Researcher: The target is Immunity protein 50 from Bacillota: MGLLLEKTEFELDIQTKDSAFFVSPGDDRDGLQYSIECSFKNKEFEGANVSPALIINWIETNVKKFENLVNLNFEVETVEEADKREDTFYVVEHEPLENYKLTVLEIQNDKAHIKCIGTAIIDGYSVPYTTGEFEIDCWLPIITNQNDWAKFDL

The starting nanobody, numbered sequentially, is: QVQLQESGGGLVQAGGSLRLSCAASGRIDSSSAMGWFRQAPGKEREFVAAIRGIKGFTKYVDSVKGRFTISRDNSKNTVYLEMNSLKPEDTAVYYCGARFMGAYKLSGLENYDYWGQGTQVTVSS

Co-folded model of the target and the binder:
Amino acid sequence: MGLLLEKTEFELDIQTKDSAFFVSPGDDRDGLQYSIECSFKNKEFEGANVSPALIINWIETNVKKFENLVNLNFEVETVEEADKREDTFYVVEHEPLENYKLTVLEIQNDKAHIKCIGTAIIDGYSVPYTTGEFEIDCWLPIITNQNDWAKFDL
Amino acid sequence: QVQLQESGGGLVQAGGSLRLSCAASGRIDSSSAMGWFRQAPGKEREFVAAIRGIKGFTKYVDSVKGRFTISRDNSKNTVYLEMNSLKPEDTAVYYCGARFMGAYKLSGLENYDYWGQGTQVTVSS
Repeated sequence: MGLLLEKTEFELDIQTKDSAFFVSPGDDRDGLQYSIECSFKNKEFEGANVSPALIINWIETNVKKFENLVNLNFEVETVEEADKREDTFYVVEHEPLENYKLTVLEIQNDKAHIKCIGTAIIDGYSVPYTTGEFEIDCWLPIITNQNDWAKFDL
Repeated sequence: QVQLQESGGGLVQAGGSLRLSCAASGRIDSSSAMGWFRQAPGKEREFVAAIRGIKGFTKYVDSVKGRFTISRDNSKNTVYLEMNSLKPEDTAVYYCGARFMGAYKLSGLENYDYWGQGTQVTVSS
């Protein structure tokens, strides 16, 4: 359970407030909104030690109950869309994702099981920039308010 | 609730520098976003700069890139805006805003739940 970036596996960092499935009621007339942050433990990748991080900004839904988030998909197909959304994948620097698909697989015990697959920009200073395929498969603490962190000893 | 207090505004000559501070009464988590907006007389409040997340993702409005730097000191629950090479068009009331949970688009005024009272920055010719 973690990140596979190209052929390198990274472990999710769960001893921090930087890995969470955030859920909010949105505004008064709409369904739940969710966002994710994943922080991964340090490991060597392509000659450097890195601790990757993913942020996917608020996703609006029409569903009203947590259990109905299960099986929802959200997909971004272009770097321009990811940049406009400010969705980022950090390896050595902040970059928009080139594309991704995020799926909520299940919700259990105050955690959400998510899968995110796509293409990350690894080195945005190169022309053309370099990319890497990624897959994230992990359980994230569900956080709806600041008091929820205590459930995870954080 | 969180309370935000700006400081560091004042009068400065064009080309000069100021450092704004925004102190929060609550704990700032790494998932939080804090940012600066400004409002000149007769104009709408506009985005200036913001910072969020464990890796410190920053965003700036184009007109301040290279002149302003946003930074964060989590031990003091404080965000700073270092303003260099100030111009008369930078004259405005500067407001600190915060969102303490989740990630959202940094430049959107509507994405911030808490606001300070503002601090005046005046840049004279």

Modeller: Every structure here, and every gain, loss or tie, is computed rather than measured.

Researcher: The first trial pairs R52L with G102R. In the binder's CDR2, R52 lies against target I55 and hydrogen-bonds to N57 and the E86 backbone. G102, in CDR3, just grazes target F22 and S35. Should we consider this a downgrade?

Modeller: Yes, a large predicted downgrade, with no reliable placement on the target. Leucine cannot make arginine's side-chain hydrogen bonds, and arginine may not fit where glycine sat. Either could be responsible.

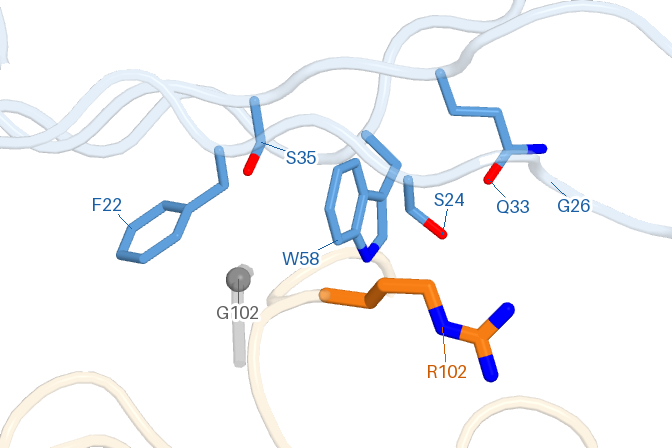
G102R laid onto the earlier pose near target F22, S35 and W58, with the old side chain gray, the new one orange and target residues blue. Here and below, any dashes link polar atoms that lie close in one sampled model; the text counts only contacts that most of the models share.

Researcher: M101 in CDR3 rests against target F22, I143, T144 and N145. Will M101Q let the binder engage more strongly?

Modeller: No, much less strongly, by prediction. Glutamine hydrogen-bonds to the T144 backbone and still meets N145, but leaves F22 and I143, while some CDR2 hydrogen bonds disappear. That hydrophobic patch probably suits methionine better than a polar amide.

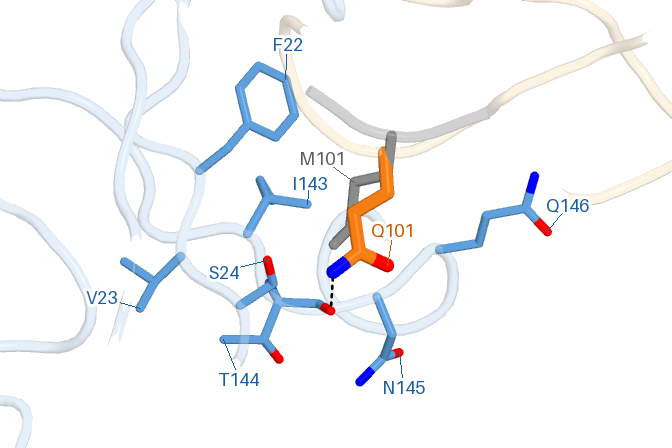
M101Q beside target F22, I143, T144 and N145.

Researcher: F57 in CDR2 contacts target E86, T88 and H94, with a backbone hydrogen bond to H94. K105 in CDR3 also contacts E86. Does F57N with K105D weaken the interaction?

Modeller: Yes, the modelled interaction weakens greatly, and the pose becomes uncertain. Losing the ring and putting an acid beside target E86 are both plausible causes.

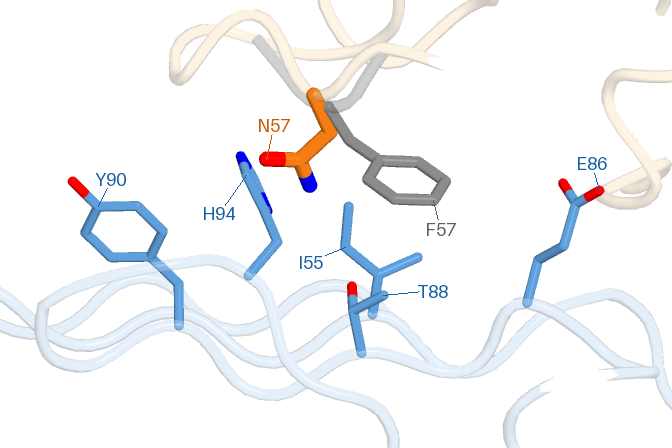
F57N laid onto the earlier pose near target E86, T88 and H94.

Researcher: R99 in CDR3 has no lasting contact with the target. Is R99N a step down from the parent sequence?

Modeller: Yes, a predicted step down. Asparagine makes no steady contact either, yet binder K55 loses its hydrogen bonds to target S51 and H94 and its contact with A53. The effect seems indirect, perhaps through the shape of CDR3.

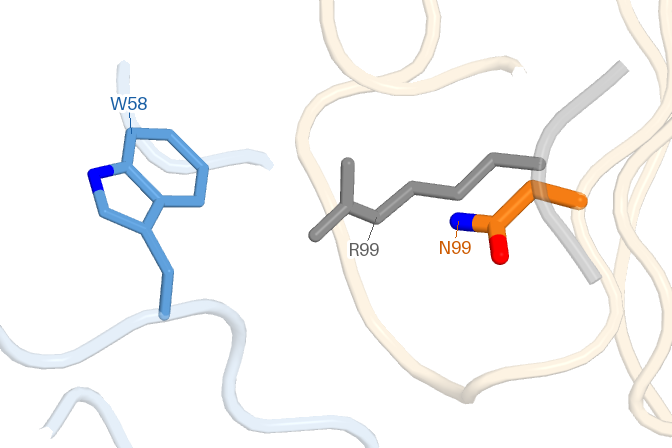
R99N with target W58.

Researcher: Now R52F with G53H, both in CDR2. R52 reaches target I55, N57 and E86, while G53 only brushes E37 and I55. Will the pair bind more strongly?

Modeller: No, the prediction is weaker binding. F52 lies against target E37 and I55, and H53 hydrogen-bonds to D18 and E37. However, the arginine's hydrogen bonds are gone, as are those from binder S30 to D18 and from K55 to S51. The new contacts apparently fail to make up for them.

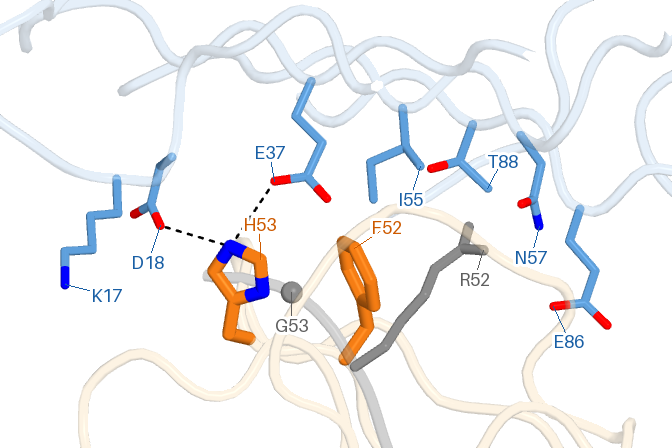
R52F and G53H among target D18, E37, I55 and N57.

Researcher: R52L returns, removing the same arginine, this time with S107F. S107 in CDR3 only skims target E86. Does this loosen the interaction?

Modeller: Yes, severely in the prediction, which finds no dependable pose. Both trials with leucine here fare badly, suggesting that the arginine's polar contacts matter, though each includes a bulky second mutation.

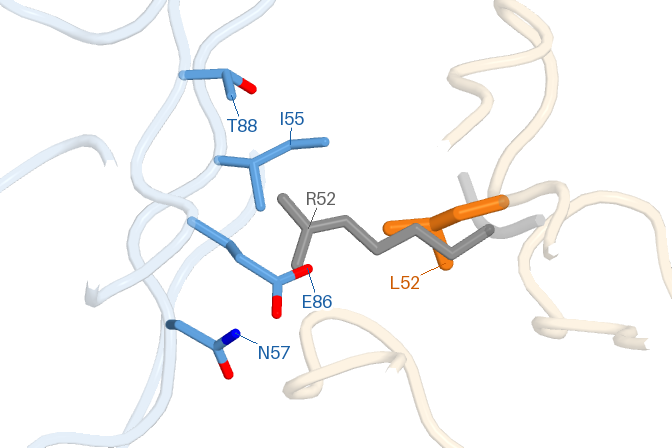
R52L near target I55, N57, E86 and T88.

Researcher: I54 in CDR2 touches target D18. Y104 in CDR3 leans on target W58 and makes a backbone hydrogen bond to N57. Should I54P with Y104K count as a downgrade?

Modeller: No, a predicted upgrade, and it becomes the parent sequence. P54 keeps the D18 contact and K104 keeps W58, though the N57 bond drops out, so the contacts don't explain the gain. Proline may stiffen CDR2, and lysine may suit the nearby target E60, but their contributions cannot be separated.

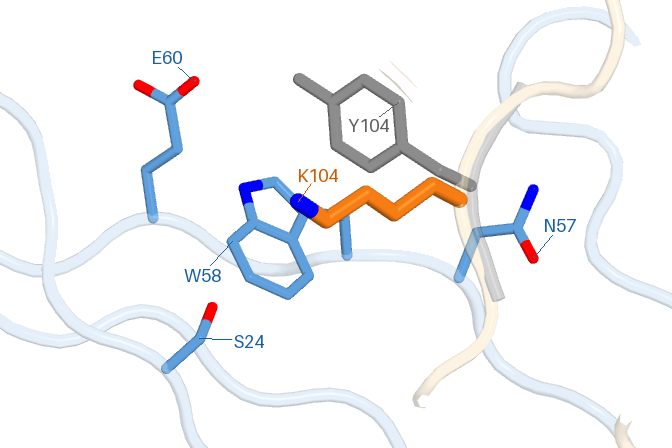
Y104K beside target N57, W58 and E60.

Researcher: In this parent, R52 retains its contacts with target I55, N57 and E86, and F57 sits against T88 and H94. Will R52Q with F57D engage more strongly?

Modeller: No, less strongly in the model. Q52 hardly reaches I55 and N57. D57 hydrogen-bonds to T88 and still touches H94, but the backbone bonds from binder positions 55 and 57 to H94 vanish. Both side chains are smaller, and the charge shifts toward negative near the acidic target E86, which probably hurts.

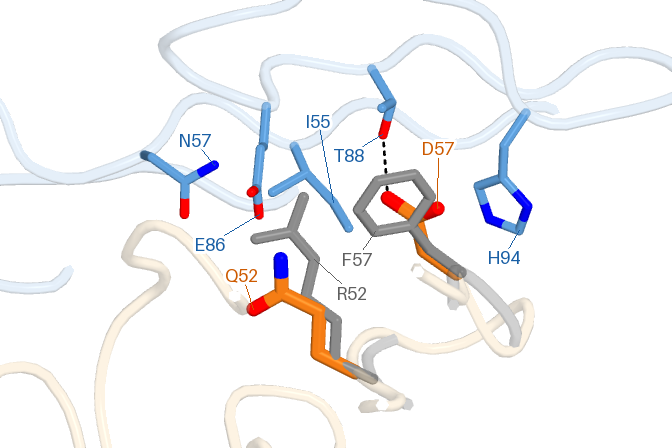
F57D and R52Q near target I55, N57, E86, T88 and H94.

Researcher: P54 contacts target D18, and G102 lightly touches F22, S35 and E37. Does P54L with G102S weaken the interaction?

Modeller: Yes, it is predicted to weaken sharply, leaving no trustworthy pose. Proline restricts a backbone, while glycine permits unusual bends, so either replacement could reshape its loop.

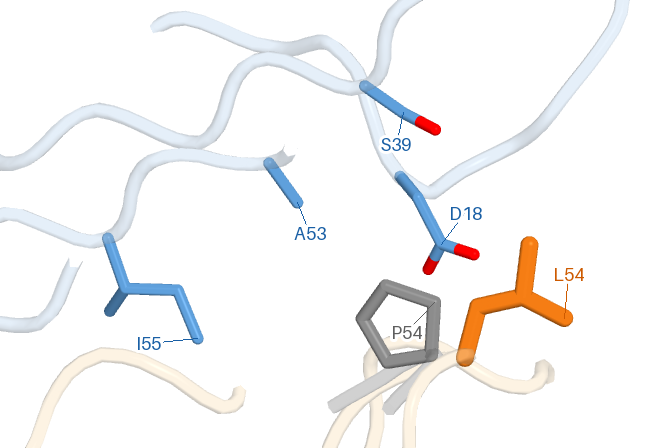
P54L near target D18, A53 and I55.

Researcher: Next is G102Y with A103W. Beside that glycine, A103 in CDR3 touches target N57, and its backbone hydrogen-bonds to S35 and W58. Is this variant a downgrade?

Modeller: Yes, a steep computed downgrade, with no convincing placement. This stretch of backbone runs close to the target and probably lacks room for two large aromatic side chains.

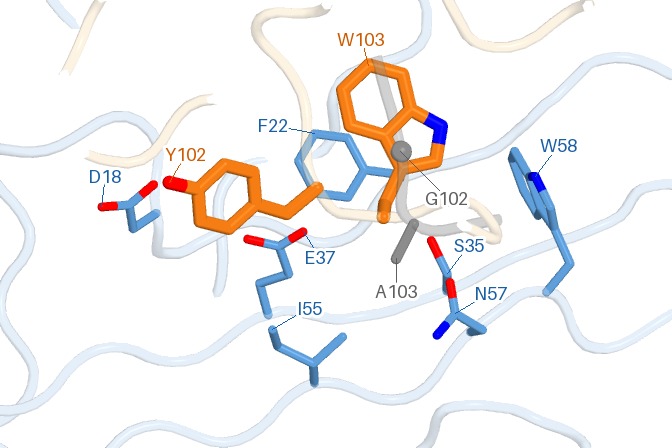
A103W and G102Y near target F22, S35, N57 and W58.

Researcher: S31 in CDR1 makes a backbone hydrogen bond to target D18. Will S31G, together with G102R at the glycine by target F22, strengthen binding?

Modeller: No, predicted binding is far weaker. R102 forms salt bridges with target D18 and E37, bonds to the K17 backbone and touches F22. But G31 scarcely meets D18, and binder S30 and K55 lose hydrogen bonds. Attractive new salt bridges may come at the cost of the surrounding fit.

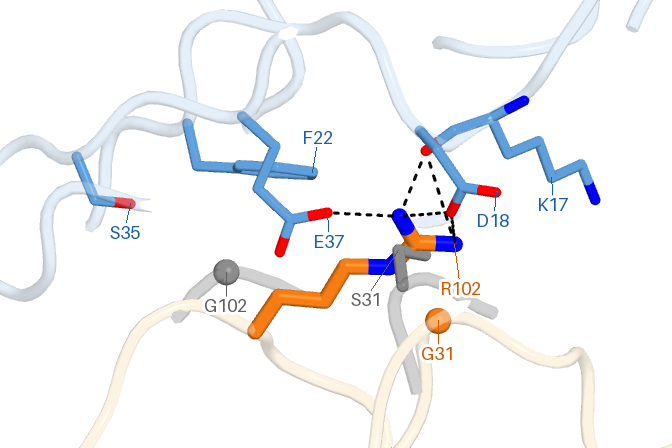
G102R and S31G among target K17, D18, F22 and E37.

Researcher: G102R now comes with P54V, replacing the proline against target D18. Does that weaken the interaction?

Modeller: Yes, greatly by prediction, and the pose is unresolved. The glycine is the common suspect, although a second mutation has accompanied every change there so far.

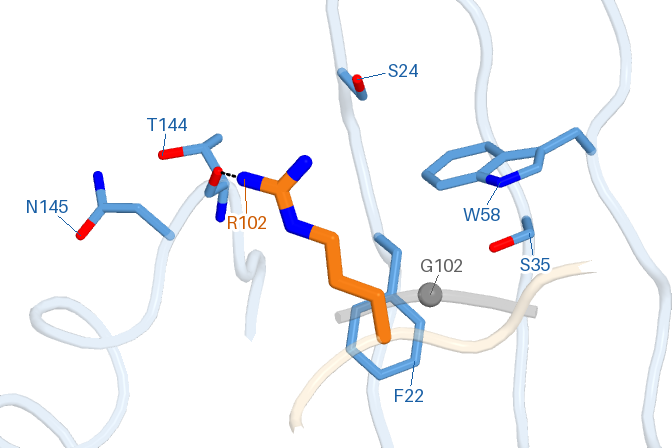
G102R near target F22, S35 and W58.

Researcher: Then take G102F alone, at that light contact with target F22, S35 and E37. Is it a downgrade from the parent sequence?

Modeller: Yes, a large predicted downgrade. F102 reaches target W58, but binder A103 loses its backbone bond to S35, and K55 its bonds to S51 and H94. This mutation is enough by itself. Since even serine appears in a poor variant, the loop may need glycine's backbone freedom as well as its small size.

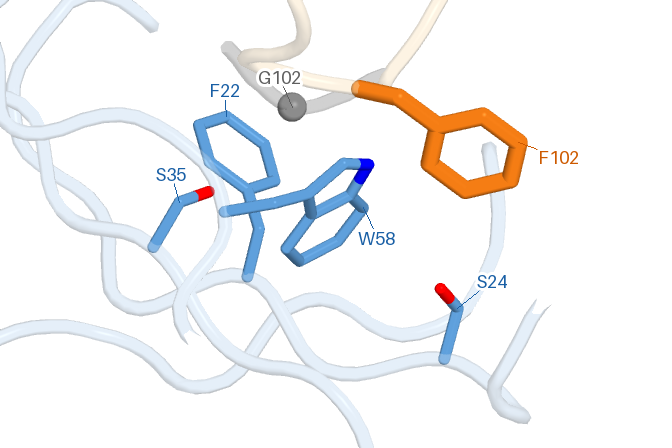
G102F near target F22, S35 and W58.

Researcher: R99D reverses the charge at a position with no stable target contact. Will the binder engage more strongly?

Modeller: No, the model expects weaker engagement. D99 also stays clear of the target. Binder S31 and F57 gain contacts, but M101 leaves target I143 and K55 loses its bond to S51. As with asparagine, I infer that removing the arginine disturbs CDR3, or costs a positive charge useful against this acidic target.

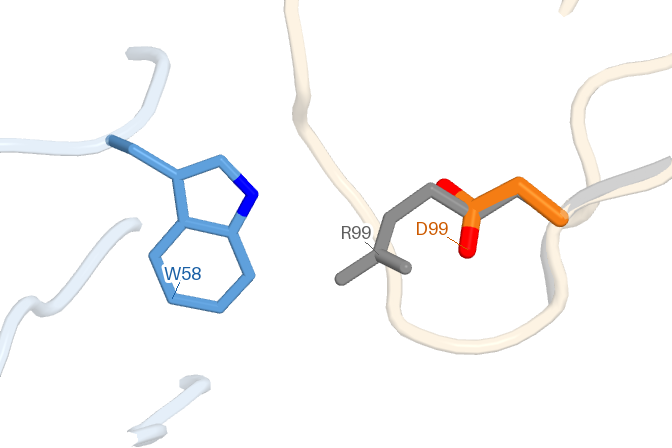
R99D with target W58.

Researcher: D29 in CDR1 lies against target K17 and forms a salt bridge with it. F100 in CDR3 grazes target Q146. Does D29E with F100W weaken the interaction?

Modeller: No, the predicted interaction is essentially unaffected, and the parent sequence stays. E29 keeps the salt bridge, W100 still only grazes Q146, and binder S31 gains a bond to the K17 backbone. Both mutations preserve the side chain's character, which probably explains the tie.

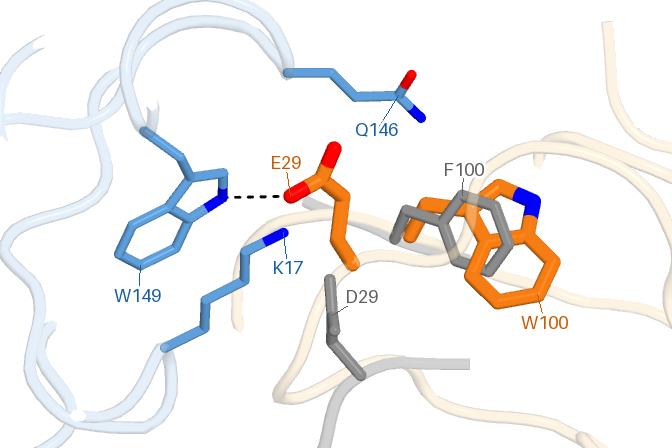
D29E and F100W near target K17, Q146 and W149, with the old binder laid onto the new pose.

Researcher: D29F replaces that salt-bridging aspartate, and comes with S107A at the faint contact with target E86. Should we consider it a downgrade?

Modeller: No, a predicted upgrade, and both mutations are carried forward. F29 rests against target K17, Q146 and W149, while A107 makes no steady contact. Binder S31 gains contacts with K17 and D18, and R52 bonds to T88, though A103 loses its bond to S35. The ring's broader contact may outweigh an exposed salt bridge, but S107A could contribute too.

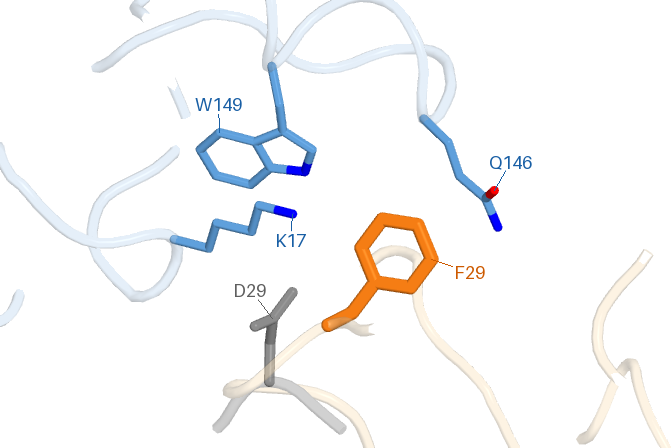
D29F beside target K17, Q146 and W149.

Researcher: I28 in CDR1 just brushes target K17, and F57 still lies against T88 and H94. Will I28W with F57S engage more strongly?

Modeller: No, far less strongly in the prediction, with no credible pose. Asparagine, aspartate and serine at position 57 all appear in poorer variants, suggesting that the ring matters. None is tested alone, and the tryptophan could also be disruptive.

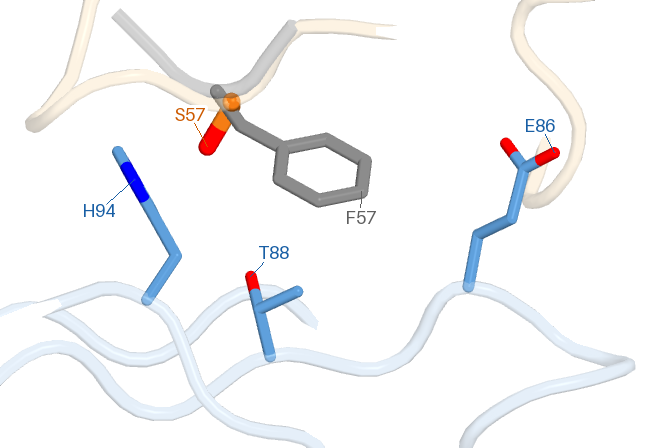
F57S laid onto the earlier pose near target E86, T88 and H94.

Researcher: S32 in CDR1 makes no consistent contact with the target. Does S32Y weaken the interaction?

Modeller: No, the predicted interaction tightens, and the mutation is kept. Y32 lies against target Q146 and hydrogen-bonds to it. Binder R52 gains a salt bridge with E37, and P54 meets E37 and A53, while S31 lets go of K17 and D18. Tyrosine probably spans a gap that serine is too short to cross.

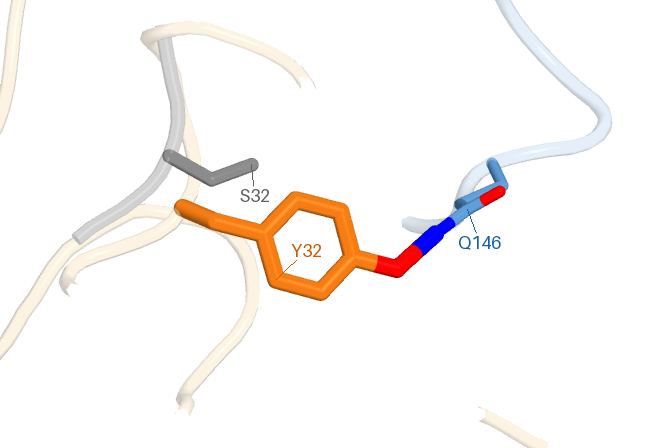
S32Y beside target Q146.

Researcher: Which design is best overall?

Modeller: The one carrying D29F, S32Y, I54P, Y104K and S107A. It is predicted to be far better than the start, with a confidently modelled interface: QVQLQESGGGLVQAGGSLRLSCAASGRIFSSYAMGWFRQAPGKEREFVAAIRGPKGFTKYVDSVKGRFTISRDNSKNTVYLEMNSLKPEDTAVYYCGARFMGAKKLAGLENYDYWGQGTQVTVSS

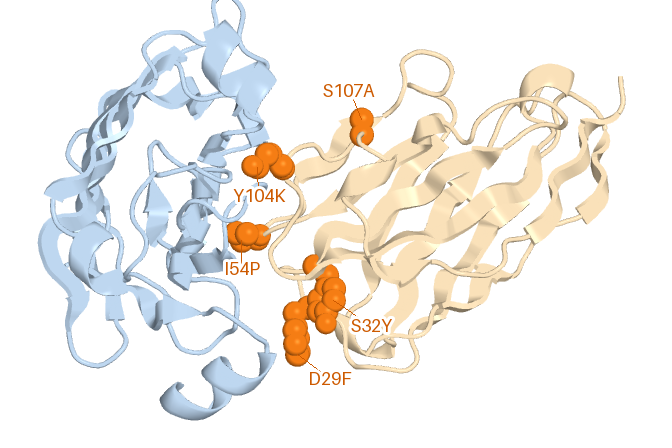
The final complex, with the target pale blue, the binder pale orange and the mutated side chains as orange spheres.

Researcher: What does this target want from a binder?

Modeller: The predictions favor nonpolar and aromatic contacts combined with positive charges facing the target's acids. In CDR1, that means F29 against target K17, S30 bonding to D18, and Y32 reaching Q146, the only gain traced to a single mutation.

In CDR2, they favor R52 bonding to target E37 and N57, compact P54 against D18, E37, A53 and I55, and aromatic F57 over E86, T88 and H94. Binder K55 lies along target S51, Y90 and H94, and K59 pairs with E86, though neither lysine is varied.

In CDR3, they favor an aromatic at 100 near target Q146, hydrophobic M101 against F22 and W58, and glycine at 102. In the final model, binder K104 forms salt bridges with target D27 and E60, while the backbones of A103 and L106 bond to N57 and E86.

The predictions argue against replacing the binder's G102, making M101 polar, or removing R99 despite its lack of direct contact. Less certainly, because those mutations come in pairs, they also argue against giving up R52 or putting a small polar residue at 57.